Side-chain swaps in a minibinder against streptothricin hydrolase

The target, streptothricin hydrolase: MPPTTALLVIDMQNTTVAMAHRAAETVAAIAGLSERARAAGVPVVTVRQRDADMVPGTEGWRVVPELAPREGEPVVDKTTPDSFLDTDLDAILTALGVTEVIVTGFATEICVDTTARQALSRGYDLVVVADGHTTSVRTAADADDLVPADRSIAQYNAVYRMIGWPGRRIRVRAAAEVDFGAPVGARDVRPA

The starting design, a 63-residue minibinder: MDRDVEPMSDEELDRFFREFKAEFRRRLYAGERSAEAAATFLRAGRRIRERDGEPPSAFAALA

Folding the sequences together gives this model.
């Protein structure tokens, strides 16, 4: 059976995108992918962080205009890096019959990675959009503790390409290479 | 940068953050994207929460 897929757009909000490495390119990749998902009948689920830095109703909390959810699309609000923890995300995906999630958004090492790992543990197959997630531009104050943003993005993409997860399928694809008309297929390297 | 290494009094920090927050939100409304401004906003908010014994936000470590 081909997978039933949903696209997750995680924490692409005015404050997070303002600090994002390659913000314009990442937003454009997600926007193009979202348009193709919609055209193929693939659900687009918007996930929003809310906390003391991103208070609902403020401009900083709003999803960037380029990625605004459309009428009738699911929207999930979260207070942790895990898009599933204490949210309706799993119930929403289950009701839609989803078996595979495509992850995009901010930040590579935090909410995107946490959500990706949780999706795998909860039984979803995973597609990571290689150019559809990003992290902060590093400042001098954080230079000792954080690797450059492009190195972090590349490292996480490399790990997802190599990691074995019995009973799950993990794929890494550029946004332009995601194909909603074909299942993420058996020709990927995985145990028989 | 190392702007956070110089101490502010609690009153100075509160005034700075109130004024900076208003300006940062105005710039976002105008469509501006500044990584330095976003980092300053997150760092100042982190310092206030630490002072007040409140938990960190999800993205405070990235600023």
């Amino acid at each position: 059976m081909p997978p039933t897929t949903a696209l997750l757009v995680i924490d692409m909000q005015n404050t997070t995108v303002a600090m994002a490495h390659r913000a314009a390119e990442t937003v454009a990749a997600i926007a193009g992918l979202s348009e193709r998902a919609r055209a193929a009948g693939v659900p687009v689920v918007t996930v929003r962080q809310r906390d003391a830095d991103m208070v609902p109703g403020t401009e900083g909390w709003r999803v960037v205009p380029e990625l605004a959810p459309r009428e009738g699309e699911p929207v999930v609000d979260k207070t942790t890096p895990d898009s599933f923890l204490d949210t309706d995300l799993d119930a929403i995906l289950t009701a839609l019959g989803v078996t595979e999630v495509i992850v995009t958004g901010f930040a590579t090492e935090i909410c995107v990675d946490t959500t990706a790992r949780q999706a795998l543990s909860r039984g979803y197959d995973l597609v990571v959009v290689a150019d559809g997630h990003t992290t902060s531009v590093r400042t001098a104050a954080d230079a000792d503790d954080l690797v450059p943003a492009d190195r972090s993005i590349a490292q996480y993409n490399a790990v997802y390409r190599m990691i074995g997860w019995p009973g799950r399928r993990i794929r890494v694809r550029a946004a332009a290479e995601v194909d909603f008309g074909a299942p993420v297929g058996a020709r990927d390297v995985r145990p028989a | 940068m190392d702007r956070d290494v110089e101490p502010m009094s609690d009153e100075e920090l509160d005034r700075f953050f109130r004024e900076f927050k208003a300006e940062f939100r105005r710039r976002l409304y105008a469509g501006e994207r500044s990584a330095e401004a976003a980092a300053t906003f997150l760092r100042a908010g982190r310092r206030i929460r630490e002072r007040d014994g409140e938990p960190p936000s999800a993205f405070a470590a990235l600023a």

All structures and binding effects described here are inferred by computation, not observed in experiments.

The site includes a helical stretch of the target, Asn14 to Met19, which meets the binder's first two helices. The binder's third helix sits at a pocket lined by target Gln49, Phe106, Ile110 and Cys111. Around these lie the target's acidic Asp51, Asp53, Glu59, Glu66 and Asp142. Each candidate is made from, and compared with, the working design, meaning the best so far. Swaps always name binder residues.

The first candidate carries Phe59Met, and computed binding goes down sharply. Binder Phe59, on the third helix, fills the pocket among target residues including Met19, Gln49, Phe106 and Cys111. With methionine there is no reliable placement of the binder, which suggests that a flexible hydrophobic chain cannot replace the broad, rigid ring.

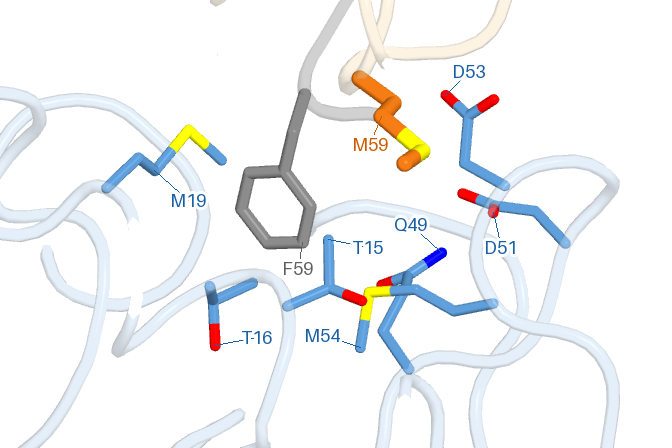
Phe59Met is overlaid on the earlier pose near target Met19, Gln49 and Met54, with the old side chain gray, the new one orange and target residues blue. In every panel, a dashed line is a polar contact in that particular model; some don't hold up in repeat predictions, and the text doesn't count them.

Met1Leu with Leu42Lys sends computed binding far down. Binder Met1 has no lasting contact, whereas Leu42, on the second helix, rests against target Met19 and Asp53. The candidate finds no convincing pose. A charge in that close-fitting spot is the likelier cause, though the swaps are not separated.

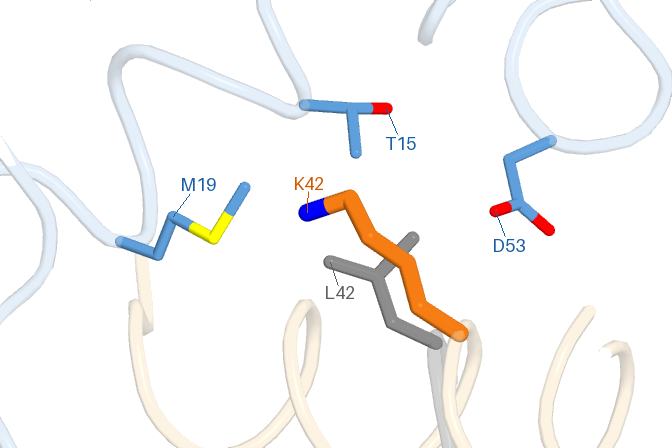
Leu42Lys is overlaid on the earlier pose beside target Thr15, Met19 and Asp53.

Pairing Asp2Leu with Phe24Tyr brings computed binding down steeply. Binder Asp2 makes no steady contact, while Phe24, on the first helix, leans on target Thr15. Tyrosine's added hydroxyl may lack room or a partner there, but the new pose is uncertain and either swap could contribute.

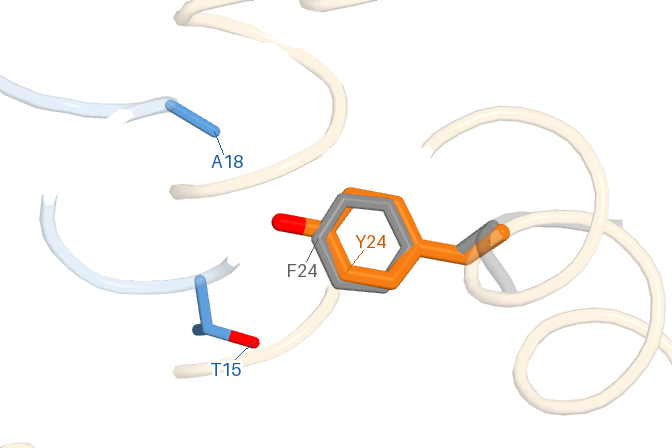
Phe24Tyr is overlaid on the earlier pose beside target Thr15 and Ala18.

With Gly45Arg and Leu62Tyr, computed binding goes a long way down. Binder Gly45 has no regular partner, but Leu62 lies against target Phe106 and Ile110, and its backbone hydrogen-bonds to Ser136. Both swaps add bulk and polarity, and either might explain why the binder no longer settles convincingly.

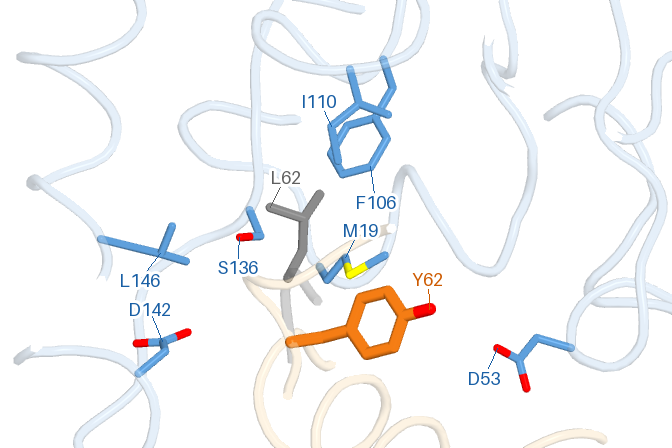
Leu62Tyr is overlaid on the earlier pose near target Phe106, Ile110 and Ser136.

Phe59Ser takes computed binding far down. Serine is too small to span the pocket between target Met19 and Phe106, and no dependable pose emerges. Together with the methionine result, this suggests that the pocket needs both the volume and the shape of a ring.

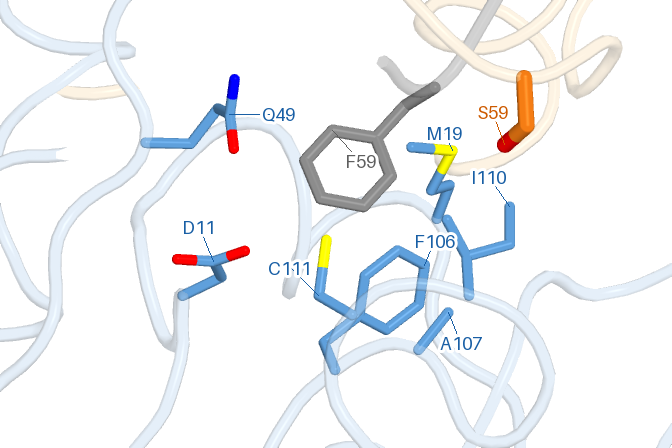
Phe59Ser is overlaid on the earlier pose among target Asp11, Phe106 and Cys111.

Next comes Leu42Arg, and computed binding goes down heavily. Leucine's fit against target Met19 and Asp53 gives way to an uncertain pose. This swap stands alone, so it strengthens the inference that a long, positive side chain suits this position poorly, even with an aspartate nearby.

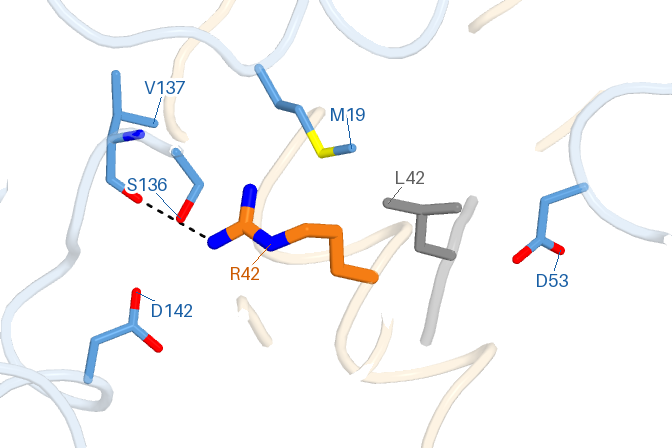
Leu42Arg is shown with target Met19, Asp53 and Asp142.

Arg33Lys drives computed binding sharply down. Binder Arg33, in the loop between the first two helices, touches target Val17 and Ala18 and forms a salt bridge with Glu66. Lysine keeps the charge, yet the binder cannot be placed with confidence. Arginine's longer reach and flat, hydrogen-bonding tip probably matter.

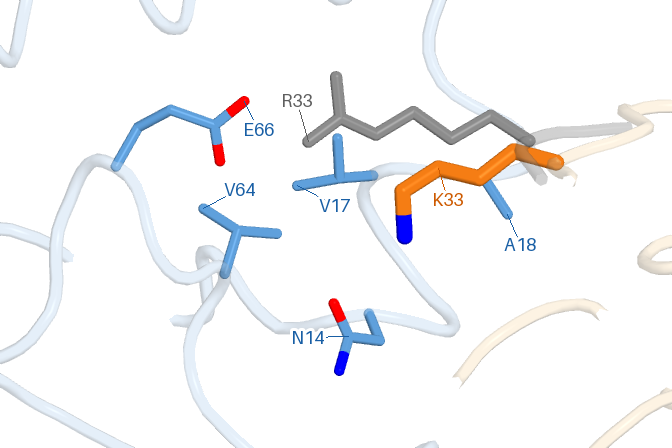
Arg33Lys is overlaid on the earlier pose near target Val17, Ala18 and Glu66.

After Arg43Ser, computed binding is far down. Binder Arg43, on the second helix, only grazes target Thr139 and Ala141, but the serine version has no trustworthy pose. Such faint contacts do not explain the loss.

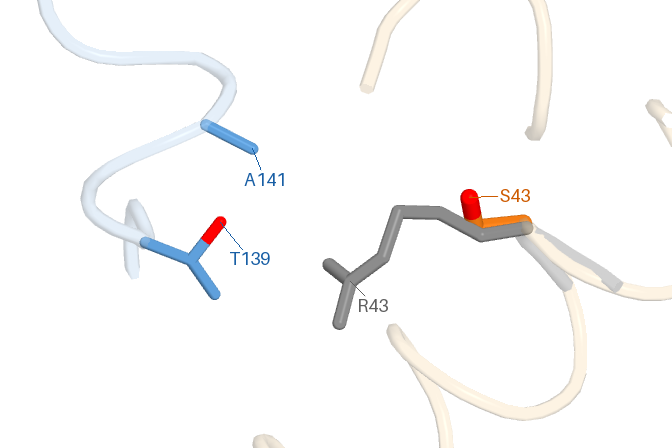
Arg43Ser is overlaid on the earlier pose beside target Thr139 and Ala141.

With Ala39Lys, computed binding goes up sharply. The alanine, on the binder's second helix, scarcely reaches target Thr139. Lysine lies along target Met19, hydrogen-bonds to the backbone of Val137 and forms a salt bridge with Asp142. Its reach appears to outweigh the contacts that binder Ala35, Ala38 and Phe41 lose with target Val137, Ala18 and Thr15, respectively. This candidate becomes the working design.

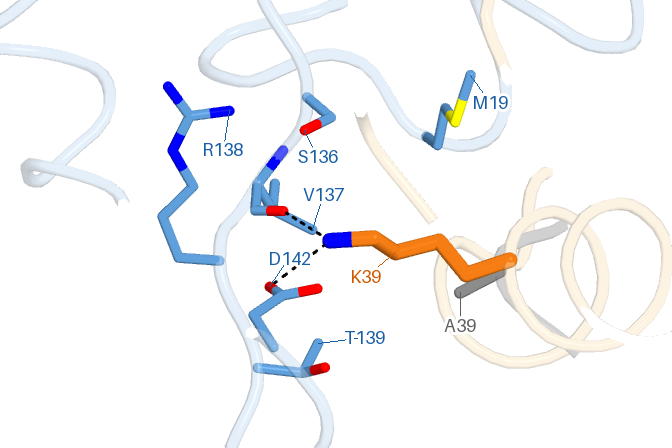
Ala39Lys is shown with target Met19, Val137 and Asp142.

Asp2Pro with Lys39Leu leaves computed binding about level. Binder position 2 still has no stable contact. Leucine keeps the contact with target Met19 but gives up lysine's hydrogen bond and salt bridge. Among other adjustments, binder Arg43 gains a hydrogen bond to target Thr139, while binder Leu62 loses its bond to target Ser136. Covering Met19 may therefore matter more than charge at position 39, although the other changes could be compensating. The working design keeps Asp2 and Lys39.

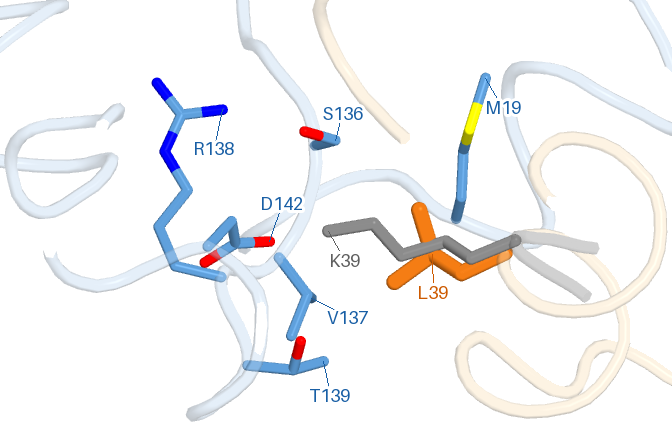
Lys39Leu is shown with target Met19, Thr139 and Asp142.

Combining Ser57Arg and Ala58His pushes computed binding far down. Binder Ser57, just before the third helix, hydrogen-bonds to target Asp53, while binder Ala58 touches target Gln49 and bonds through its backbone to Asp51. In the candidate the binder shifts, and neither new residue holds a steady contact. One or both may fit poorly against this target loop.

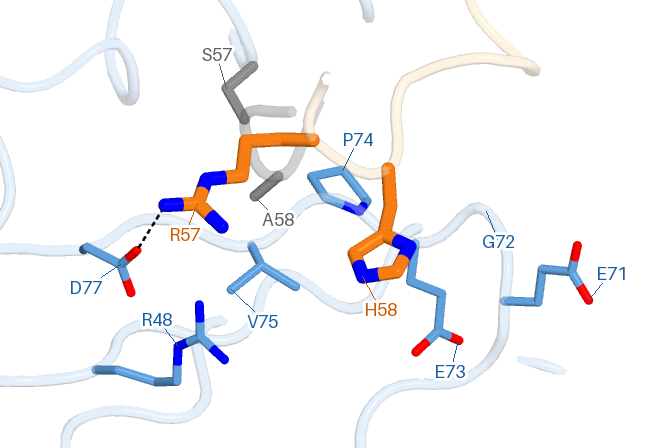
Ser57Arg and Ala58His are shown with target Arg48, Glu71 and Glu73, with the old binder overlaid on the new pose.

For Ser57His plus Ala61Lys, computed binding goes down steeply. Binder Ala61 only brushes target Leu146, whereas replacing Ser57 removes the hydroxyl beside target Asp53. The resulting pose is unreliable. Both candidates that enlarge position 57 fare badly, hinting that a small polar residue belongs there, though neither isolates it.

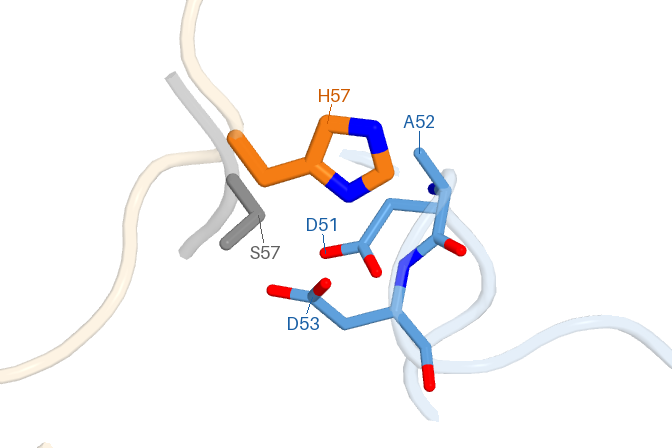
Ser57His is overlaid on the earlier pose beside target Asp51, Ala52 and Asp53.

Arg3Trp and Ala38Leu together take computed binding far down. Binder Arg3 is only marginally in touch with target Ala141, while Ala38, on the binder's second helix, sits directly against target Met19. No clear pose survives. Leucine may wedge the helices apart, although the tryptophan cannot be ruled out.

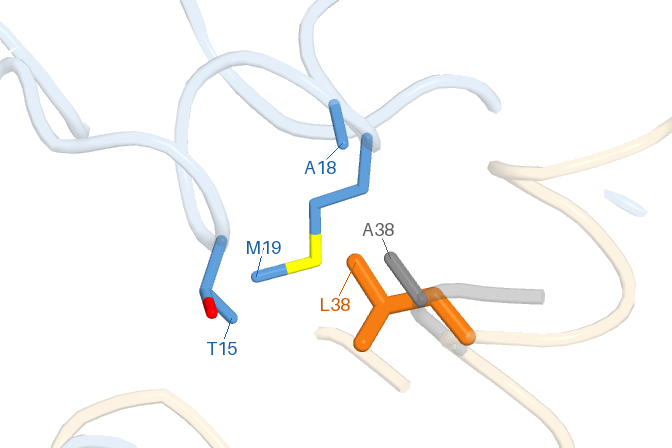
Ala38Leu is shown with target Thr15, Ala18 and Met19.

Under Ser34Met, computed binding goes down greatly. Binder Ser34 just skims target Ala18, so its contacts do not account for the candidate's doubtful pose. Serine often caps the start of a helix, and it may do so here, steadying binder Ala35 for its backbone hydrogen bond with target Ala18.

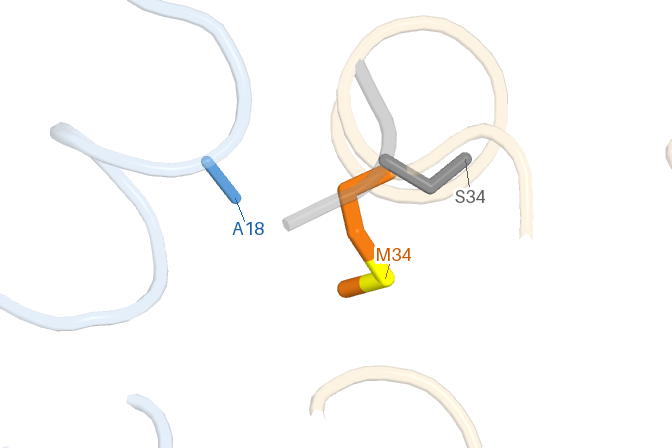
Ser34Met is shown beside target Ala18.

Arg25Phe moves computed binding up. The arginine, on the binder's first helix, contacts target Thr58, while phenylalanine spreads across Thr58, Glu59 and Gly60. Binder Phe41 also regains its contact with target Thr15. Arginine makes no salt bridge here despite the nearby glutamate, and a flat ring probably covers this surface better. The swap joins Lys39 in the working design.

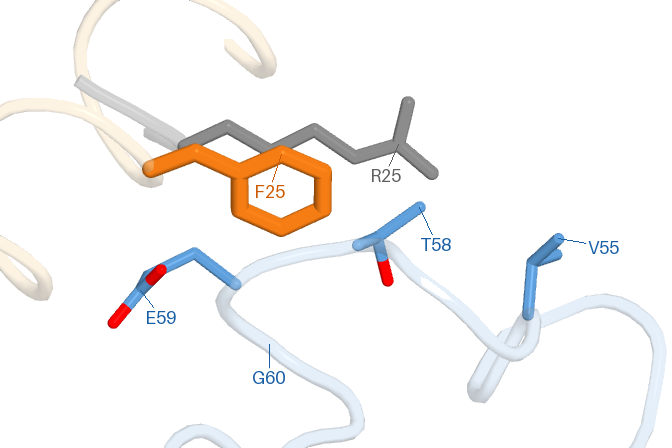
Arg25Phe is shown with target Thr58, Glu59 and Gly60.

When Tyr29Gly accompanies Ala58Leu, computed binding goes up. Glycine gives up most of the tyrosine's contact with target Glu59 from the binder's first helix. Leucine retains alanine's contact with target Gln49 and the backbone bond to Asp51, and also reaches Pro81, Ile110 and Cys111. Filling more of this largely nonpolar pocket is a plausible source of the gain, but neither swap is tested alone. Both are carried forward.

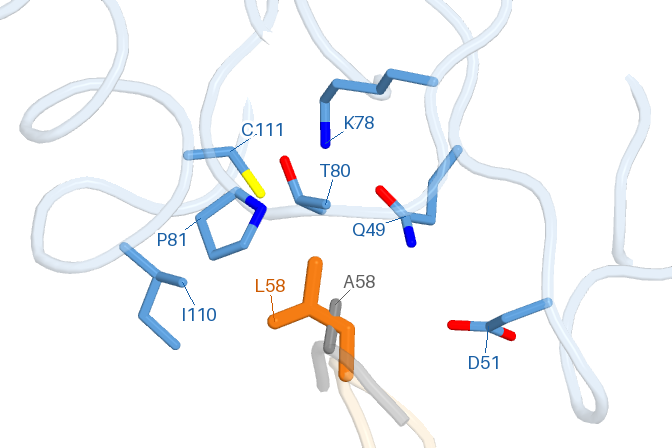
Ala58Leu is shown with target Gln49, Pro81, Ile110 and Cys111.

The best design overall combines Arg25Phe, Tyr29Gly, Ala39Lys and Ala58Leu, and its computed binding is far above that of the start.

Its sequence: MDRDVEPMSDEELDRFFREFKAEFFRRLGAGERSAEAAKTFLRAGRRIRERDGEPPSLFAALA

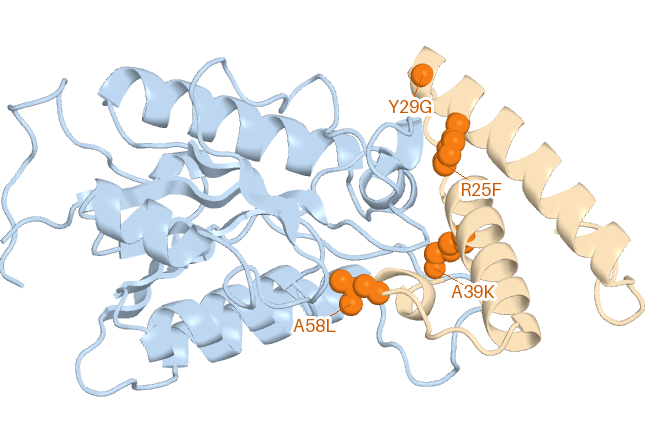
The whole final complex shows the target in pale blue and the binder in pale orange, with side chains that differ from the start as orange spheres.

Against this target, the predictions favor a hydrophobic third helix, with binder Phe59 flanked by Leu58 and Leu62 in the pocket around target Phe106, Ile110 and Cys111. Over target Met19, they favor a small residue at binder position 38, leucine at 42 and a longer side chain than alanine at 39, where lysine and leucine appear comparable. On the binder's first helix, Phe24 covers target Thr15, and Phe25 suits the surface from target Thr58 to Gly60.

Around this core, the favored design keeps specific polar links: binder Arg33 to target Glu66, binder Arg49 and Ser57 to target Asp53, and binder Lys39 and Arg43 to target Asp142. The predictions argue against losing the ring at binder position 59, placing positive charge at 42, shortening Arg33 or Arg43, or putting methionine at 34. Less certainly, because the swaps come in pairs, they also disfavor tyrosine at 24 or 62 and extra bulk at 38 or 57.